# Interface edits in a minibinder against a phage protein

The target was a phage protein, possibly a single domain of it.

Target sequence: MKFEFELYRASSKAKDIPTSKKLILNSNDNWHPQQKAKFVEKLKDLSSAAAIRQDGGKTQLVKKVTTRKGKTKTKFITQLVIPRYGKSKTCTATLTVFAPSNRKSDPDNLQPTMKAIMDGFTEAGLWPDDNHEVVKFTKYQYGGLSGTKAYRLEVDIEEA

Starting binder: SKLLEALREFKEALKKAQGITDPEEKRQALVKAIKKAIKEVKKHMKDPDNVVRQLNHFLLLLDFGEPKLIPQVNELAIQFAQILIEENQ

Co-folded model of the target and the binder:
Amino acid sequence: MKFEFELYRASSKAKDIPTSKKLILNSNDNWHPQQKAKFVEKLKDLSSAAAIRQDGGKTQLVKKVTTRKGKTKTKFITQLVIPRYGKSKTCTATLTVFAPSNRKSDPDNLQPTMKAIMDGFTEAGLWPDDNHEVVKFTKYQYGGLSGTKAYRLEVDIEEA
Amino acid sequence: SKLLEALREFKEALKKAQGITDPEEKRQALVKAIKKAIKEVKKHMKDPDNVVRQLNHFLLLLDFGEPKLIPQVNELAIQFAQILIEENQ
């Protein structure tokens, strides 16, 4: 499976860029936890939708209920009925980063972004669980310039 | 209540969309119905955030334009509307 995301830094102040695309988290960023959680949630929604679209399999609506200190929280997720990967069909993940400029283009600084994307694939039901028994490793690499002011993130999920 | 009226209108719009055969016309009808539902839920529901999140997720699925997703989203959205009606009666 190959996914492509055109995104901007979450810290971008550019007014001509939709806030819905300002989702790239860098490991050097110092976000307040509540603000970081909002970016993570949007990345998960985006990657979940992308996984469901590309798999093309049947989906179901799942209600998740969590209780903490007597407070119950309900959320709904859309997920694949049949996982594409599992313990009998393992995979690897690769993030290829195409950056808007050559300055400080270390691709592993996008680990927080990649983690959120992978968590969205888990919510989508791409696998039953994203543990080491299913996703064997995650690789980070630089792809070159994006040719725009945006990052282009290519995520490859391959059978191992 | 105004919320229940809006949710029933949402469900009816989704059921009407099931009868549309052209995929793009169906997609547009679904997008219109879901956007209206988001507006009404934000206006009338006490804790709208998780409902709005799921409705926006349906919009993301429709935005990809994949024809196979259109009838699946229509079906799931009807189920979701019915659950919301039952929870708010």

All structures and outcomes were computed predictions, and no binding was measured.

## Step 1: F64Y/F80Y

F64Y/F80Y was predicted to bind better than the starting design and became the incumbent. In binder helix 4, Y80 kept the phenylalanine's contacts with target L61 and F76. In helix 3, Y64 left target A49 and A50 and only grazed target R53. Packing shifted elsewhere and the salt bridge from binder E87 to target K63 disappeared, so the contacts offered no clear explanation.

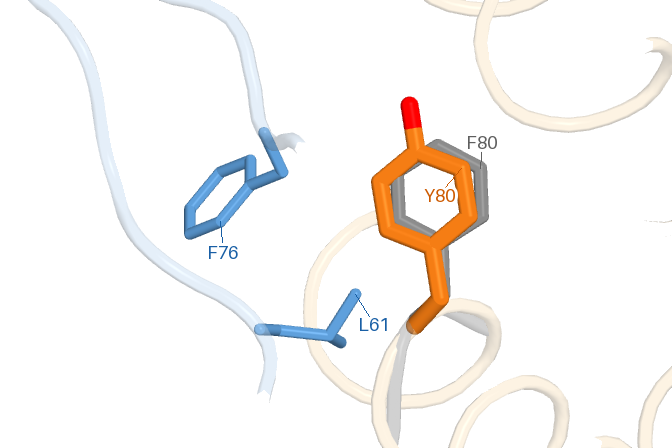
F80Y beside target L61 and F76, with the old side chain gray, the new one orange and target residues blue. Here and below, any dashes link polar atoms that lie close in one sampled model; the discussion ignores those that don't recur across predictions.

## Step 2: L60M/L69M

With L60M/L69M applied, predicted binding stayed about the same, and the incumbent remained. Binder M60 still touched target D45 but lost L46, while M69 added target I52 to its contact with target R53. Flexible methionines apparently redistributed the packing without improving it.

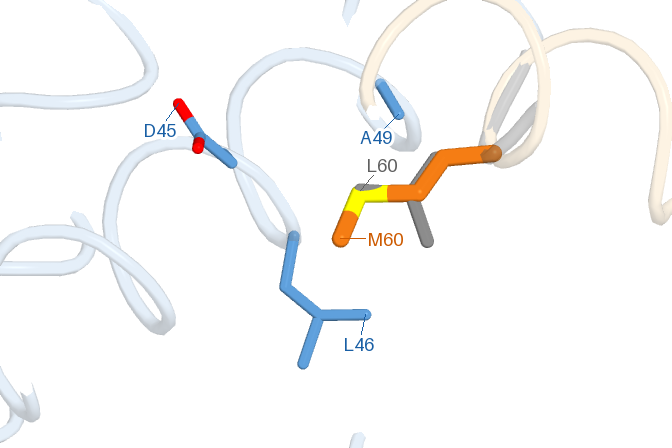
L60M with target D45, L46 and A49.

## Step 3: D47L/Q72H

Under D47L/Q72H, predicted affinity fell sharply, and the pair was dropped. Binder Q72, in helix 4, had hydrogen-bonded to the backbone and side chain of target T59, whereas the shorter histidine only brushed target K58 and T59. Loop residue D47 also gave up a marginal contact with target K73. Either edit could have been responsible.

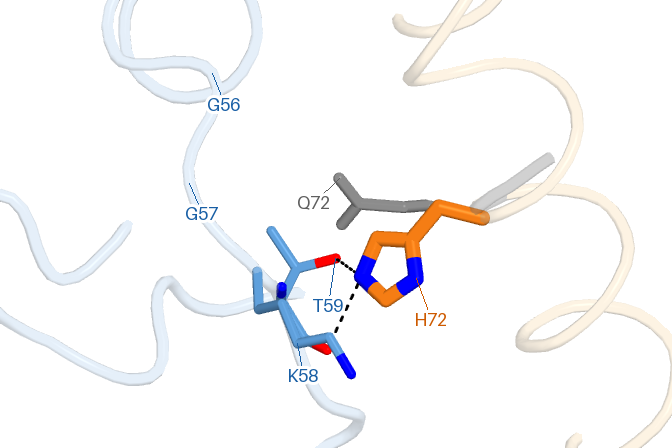
Q72H with target G56, G57, K58 and T59.

## Step 4: I20V/H57F

Modelled affinity following I20V/H57F was essentially unchanged, and neither edit was kept. Binder position 20 made no lasting target contact. In helix 3, F57 traded the histidine's hydrogen bonds to target S48 and A49 for broader packing across target D45, S48, A49, I52 and T78. That exchange may have been roughly even, particularly as binder Q54 lost contact with target F76 and I77.

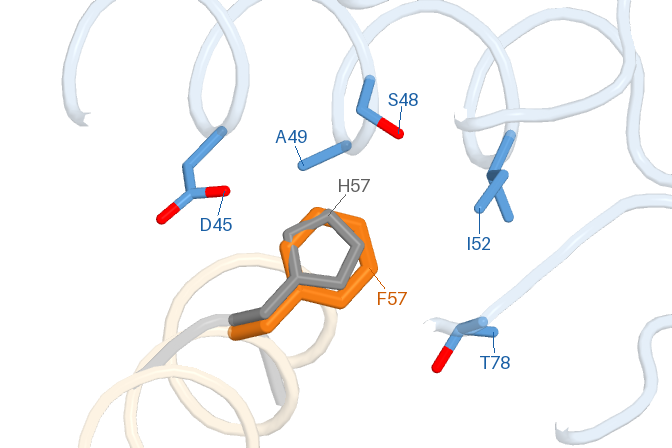
H57F with target D45, S48, A49, I52 and T78.

## Step 5: T21K/H57F

The T21K/H57F variant was predicted to bind about as well as the incumbent and was set aside. Binder loop position 21 did not engage the target, and F57 repeated its exchange of hydrogen bonds for packing.

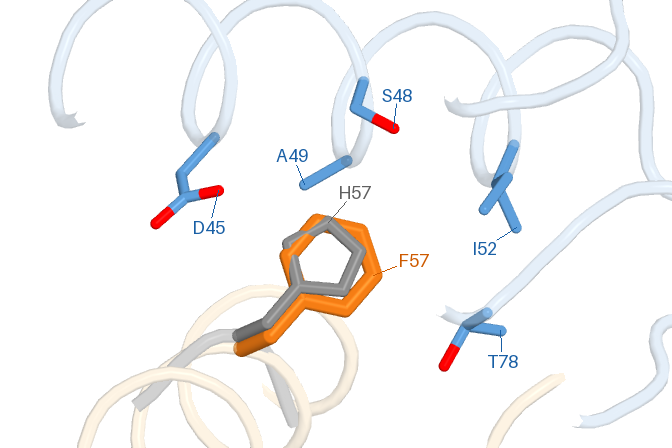
H57F alongside target D45, S48, A49, I52 and T78.

## Step 6: Q28K/L60I

When Q28K/L60I was applied, predicted binding strengthened, giving a new incumbent. Binder I60 lost the backbone hydrogen bond to target R53 but added target A49 to its contacts with D45 and L46. Binder H57 and Y64 also settled against target A49, and Y64 hydrogen-bonded to the target A50 backbone. The branched isoleucine may have seated helix 3 better, although K28, outside the interface in helix 2, could have contributed indirectly.

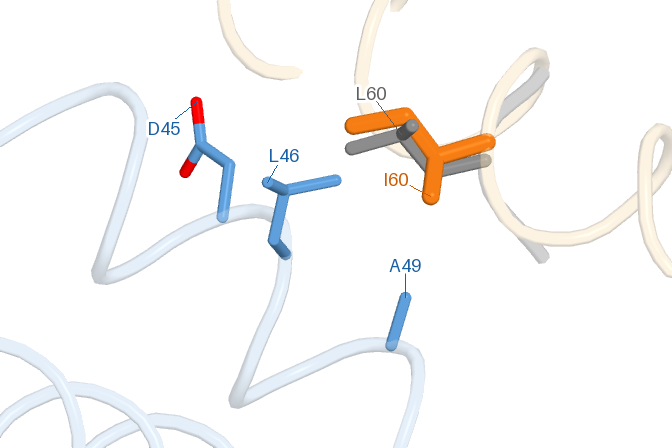
L60I with target D45, L46 and A49.

## Step 7: D47L/K68S

Under D47L/K68S, computed affinity dropped steeply, and the incumbent stood. Binder D47 had by then formed a salt bridge with target K73, which leucine could not make. Binder position 68 had no stable contact before or after. Both large losses so far included D47L, suggesting that the loop's acid mattered, though that edit was never tested alone.

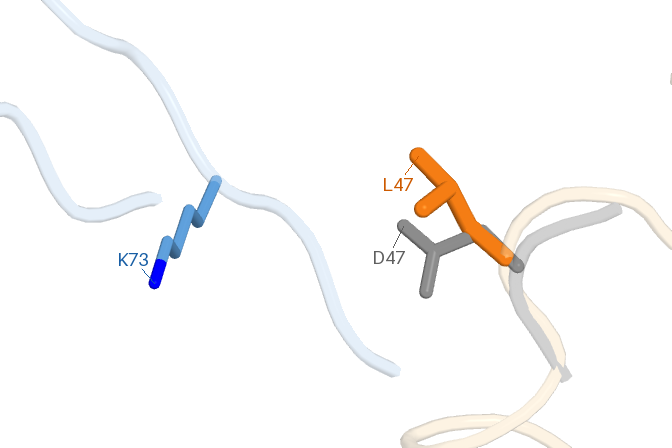
D47L with target K73.

## Step 8: H57F/P71K

Predicted affinity following H57F/P71K was higher, and this variant became the incumbent. Binder F57 again exchanged hydrogen bonds for packing that reached target I52 and T78. K71 made no persistent contact, but neighbouring binder Q72 gained a hydrogen bond to the target G57 backbone. Since H57F had appeared in two neutral pairs, the gain may have depended on removing proline from helix 4 or on the edits from step 6.

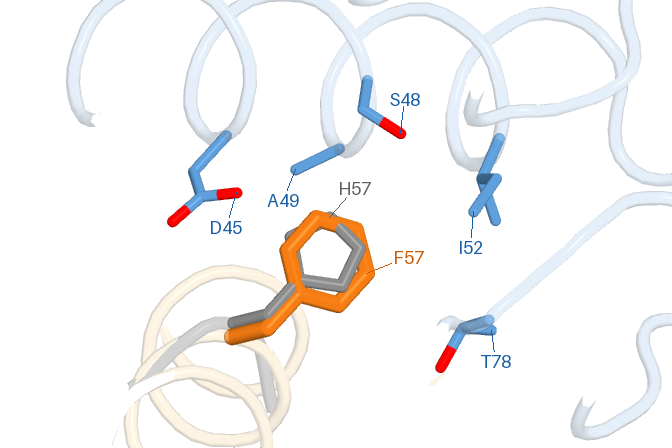
H57F among target D45, S48, A49, I52 and T78.

## Step 9: R53Y/Y64W

R53Y/Y64W was predicted to bind worse than the incumbent and was discarded. Binder R53, in helix 3, had formed salt bridges with target D45 and E123 despite lying near target K44 and K75. Tyrosine lost these and scarcely reached target E41. Binder W64 shifted from target A49 to A50 while still touching target R53. The missing charge was a plausible cause.

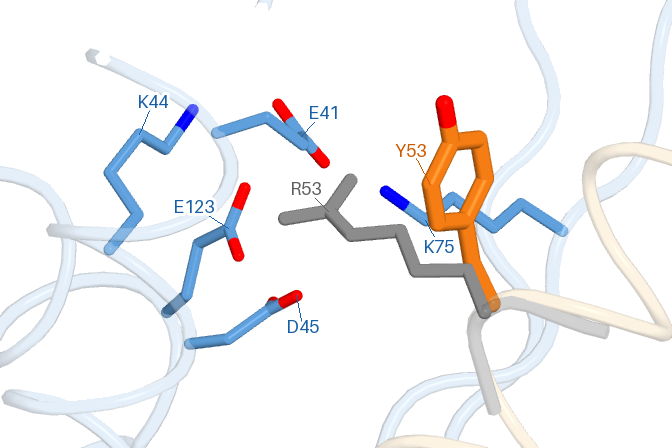
R53Y with target E41, K44, D45, K75 and E123.

## Step 10: Y64F/K68I

With Y64F/K68I, modelled binding persisted at about the same level, and the incumbent was retained. Binder F64 added target A50 to its contacts, while I68 lost a hydrogen bond that the lysine now made to the target G56 backbone. Unless the edits offset each other, neither that bond nor the tyrosine hydroxyl mattered much.

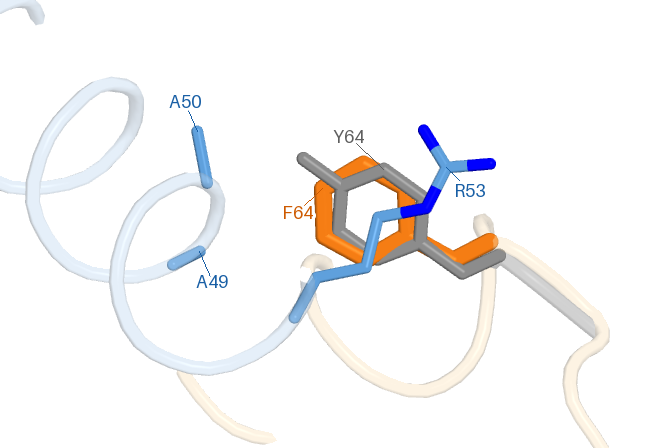
Y64F with target A49, A50 and R53.

## Step 11: Q54W/Y80W

Under Q54W/Y80W, predicted affinity declined greatly, and both edits were dropped. Binder Q54, in helix 3, had rested against target I77 and hydrogen-bonded to T78; tryptophan instead touched target F76. Binder W80 still contacted target L61 and F76. The lost bond, or crowding of two large rings around F76, may have outweighed the restored salt bridge from binder E87 to target K63.

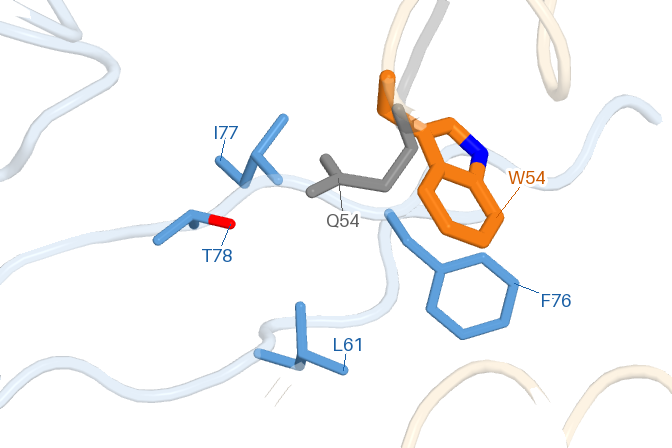
Q54W with target L61, F76, I77 and T78.

## Step 12: R53F/Y64W

Computed affinity following R53F/Y64W was lower, so the incumbent stayed. Binder F53 lay against target D45 and K75 but could form no salt bridges, and W64 touched only target R53. The result fitted a need for charge at binder position 53, but Y64W, shared with step 9, could also have explained both losses.

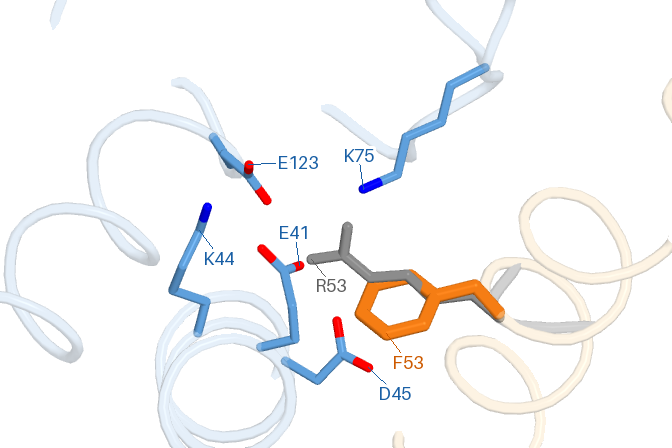
R53F with target E41, K44, D45, K75 and E123.

## Step 13: R53L/F57K

The R53L/F57K variant was predicted to bind far worse and was not kept. Binder L53 retained only target E41, and K57 only target D45. The lysine evidently did not replace the arginine's salt bridges, and losing the phenyl ring's broad packing probably added to the cost.

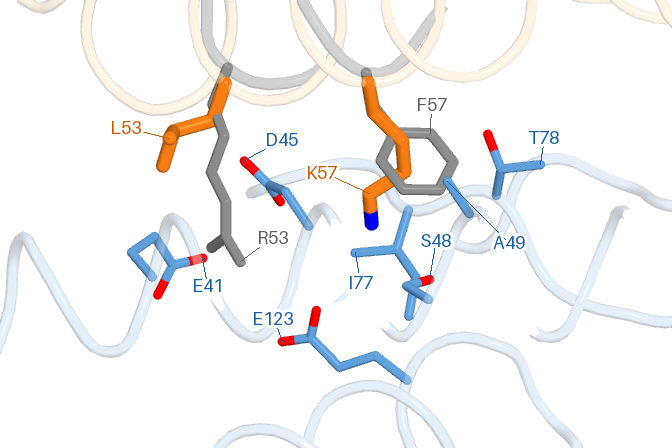
F57K and R53L with target E41, D45, S48, A49, I77, T78 and E123.

## Step 14: N50Y/L61Y

When N50Y/L61Y was applied, predicted binding weakened greatly, leaving the incumbent in place. In helix 3, binder Y50 lost the asparagine's hydrogen bond to the target T74 backbone, while Y61 still touched target A49 and I52. Binder F57 lost target I52, and Q72 lost its bonds to the target G57 and T59 backbones. These wider changes suggested that the added bulk disturbed the fit.

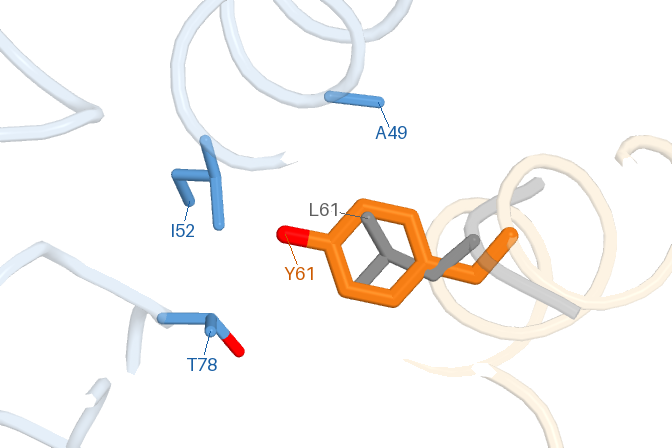
L61Y with target A49, I52 and T78.

## Step 15: V41A/N50D

Under V41A/N50D, predicted affinity held about steady, and the incumbent remained. Binder position 41, in helix 2, had no lasting target contact. Binder D50 exchanged the hydrogen bond to target T74 for a salt bridge with target K73 and still touched K75. That bond therefore appeared replaceable by another polar interaction.

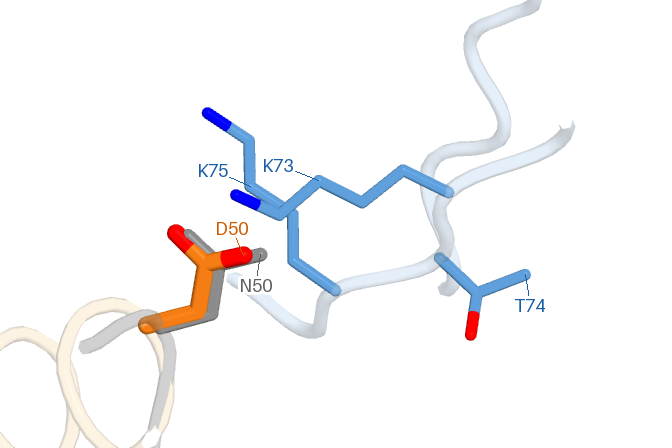
N50D with target K73, T74 and K75.

## Overall best design

The step 8 design, carrying Q28K/H57F/L60I/Y64F-free edits only in the sense of its accepted steps, combined Q28K/H57F/L60I/F64Y/P71K/F80Y. It was predicted to bind far better than the start, with a confidently modelled interface.

Final binder: SKLLEALREFKEALKKAQGITDPEEKRKALVKAIKKAIKEVKKHMKDPDNVVRQLNFFLILLDYGEPKLIKQVNELAIQYAQILIEENQ

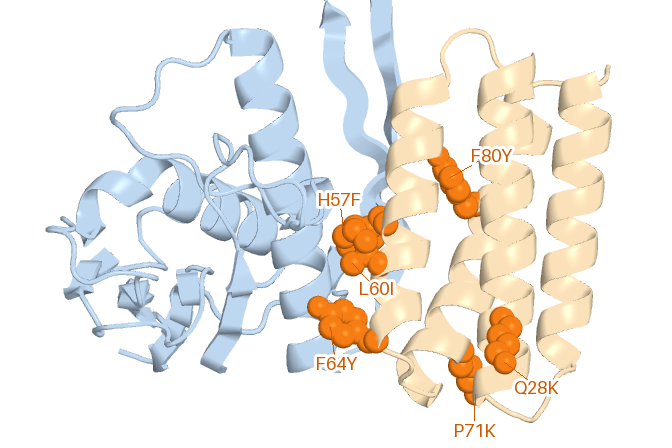
The final complex, with the target pale blue, the binder pale orange and side chains differing from the start as orange spheres.

## What the target favored

Although paired edits left individual contributions uncertain, the predictions favored a hydrophobic helix 3 face against target A49 and I52: F57, I60, L61 and either tyrosine or phenylalanine at binder position 64. In helix 4, they favored Y80 against target L61 and F76.

Around this packing, they favored binder R53 for target D45 and E123, D47 for target K73, Q54 for target T78, Q72 for target G57 and T59, and asparagine or aspartate at position 50. The changes to avoid were those in the losing pairs: hydrophobic or aromatic replacements for these polar residues, lysine at binder position 57, tyrosine at 61, and tryptophan at 64 or 80.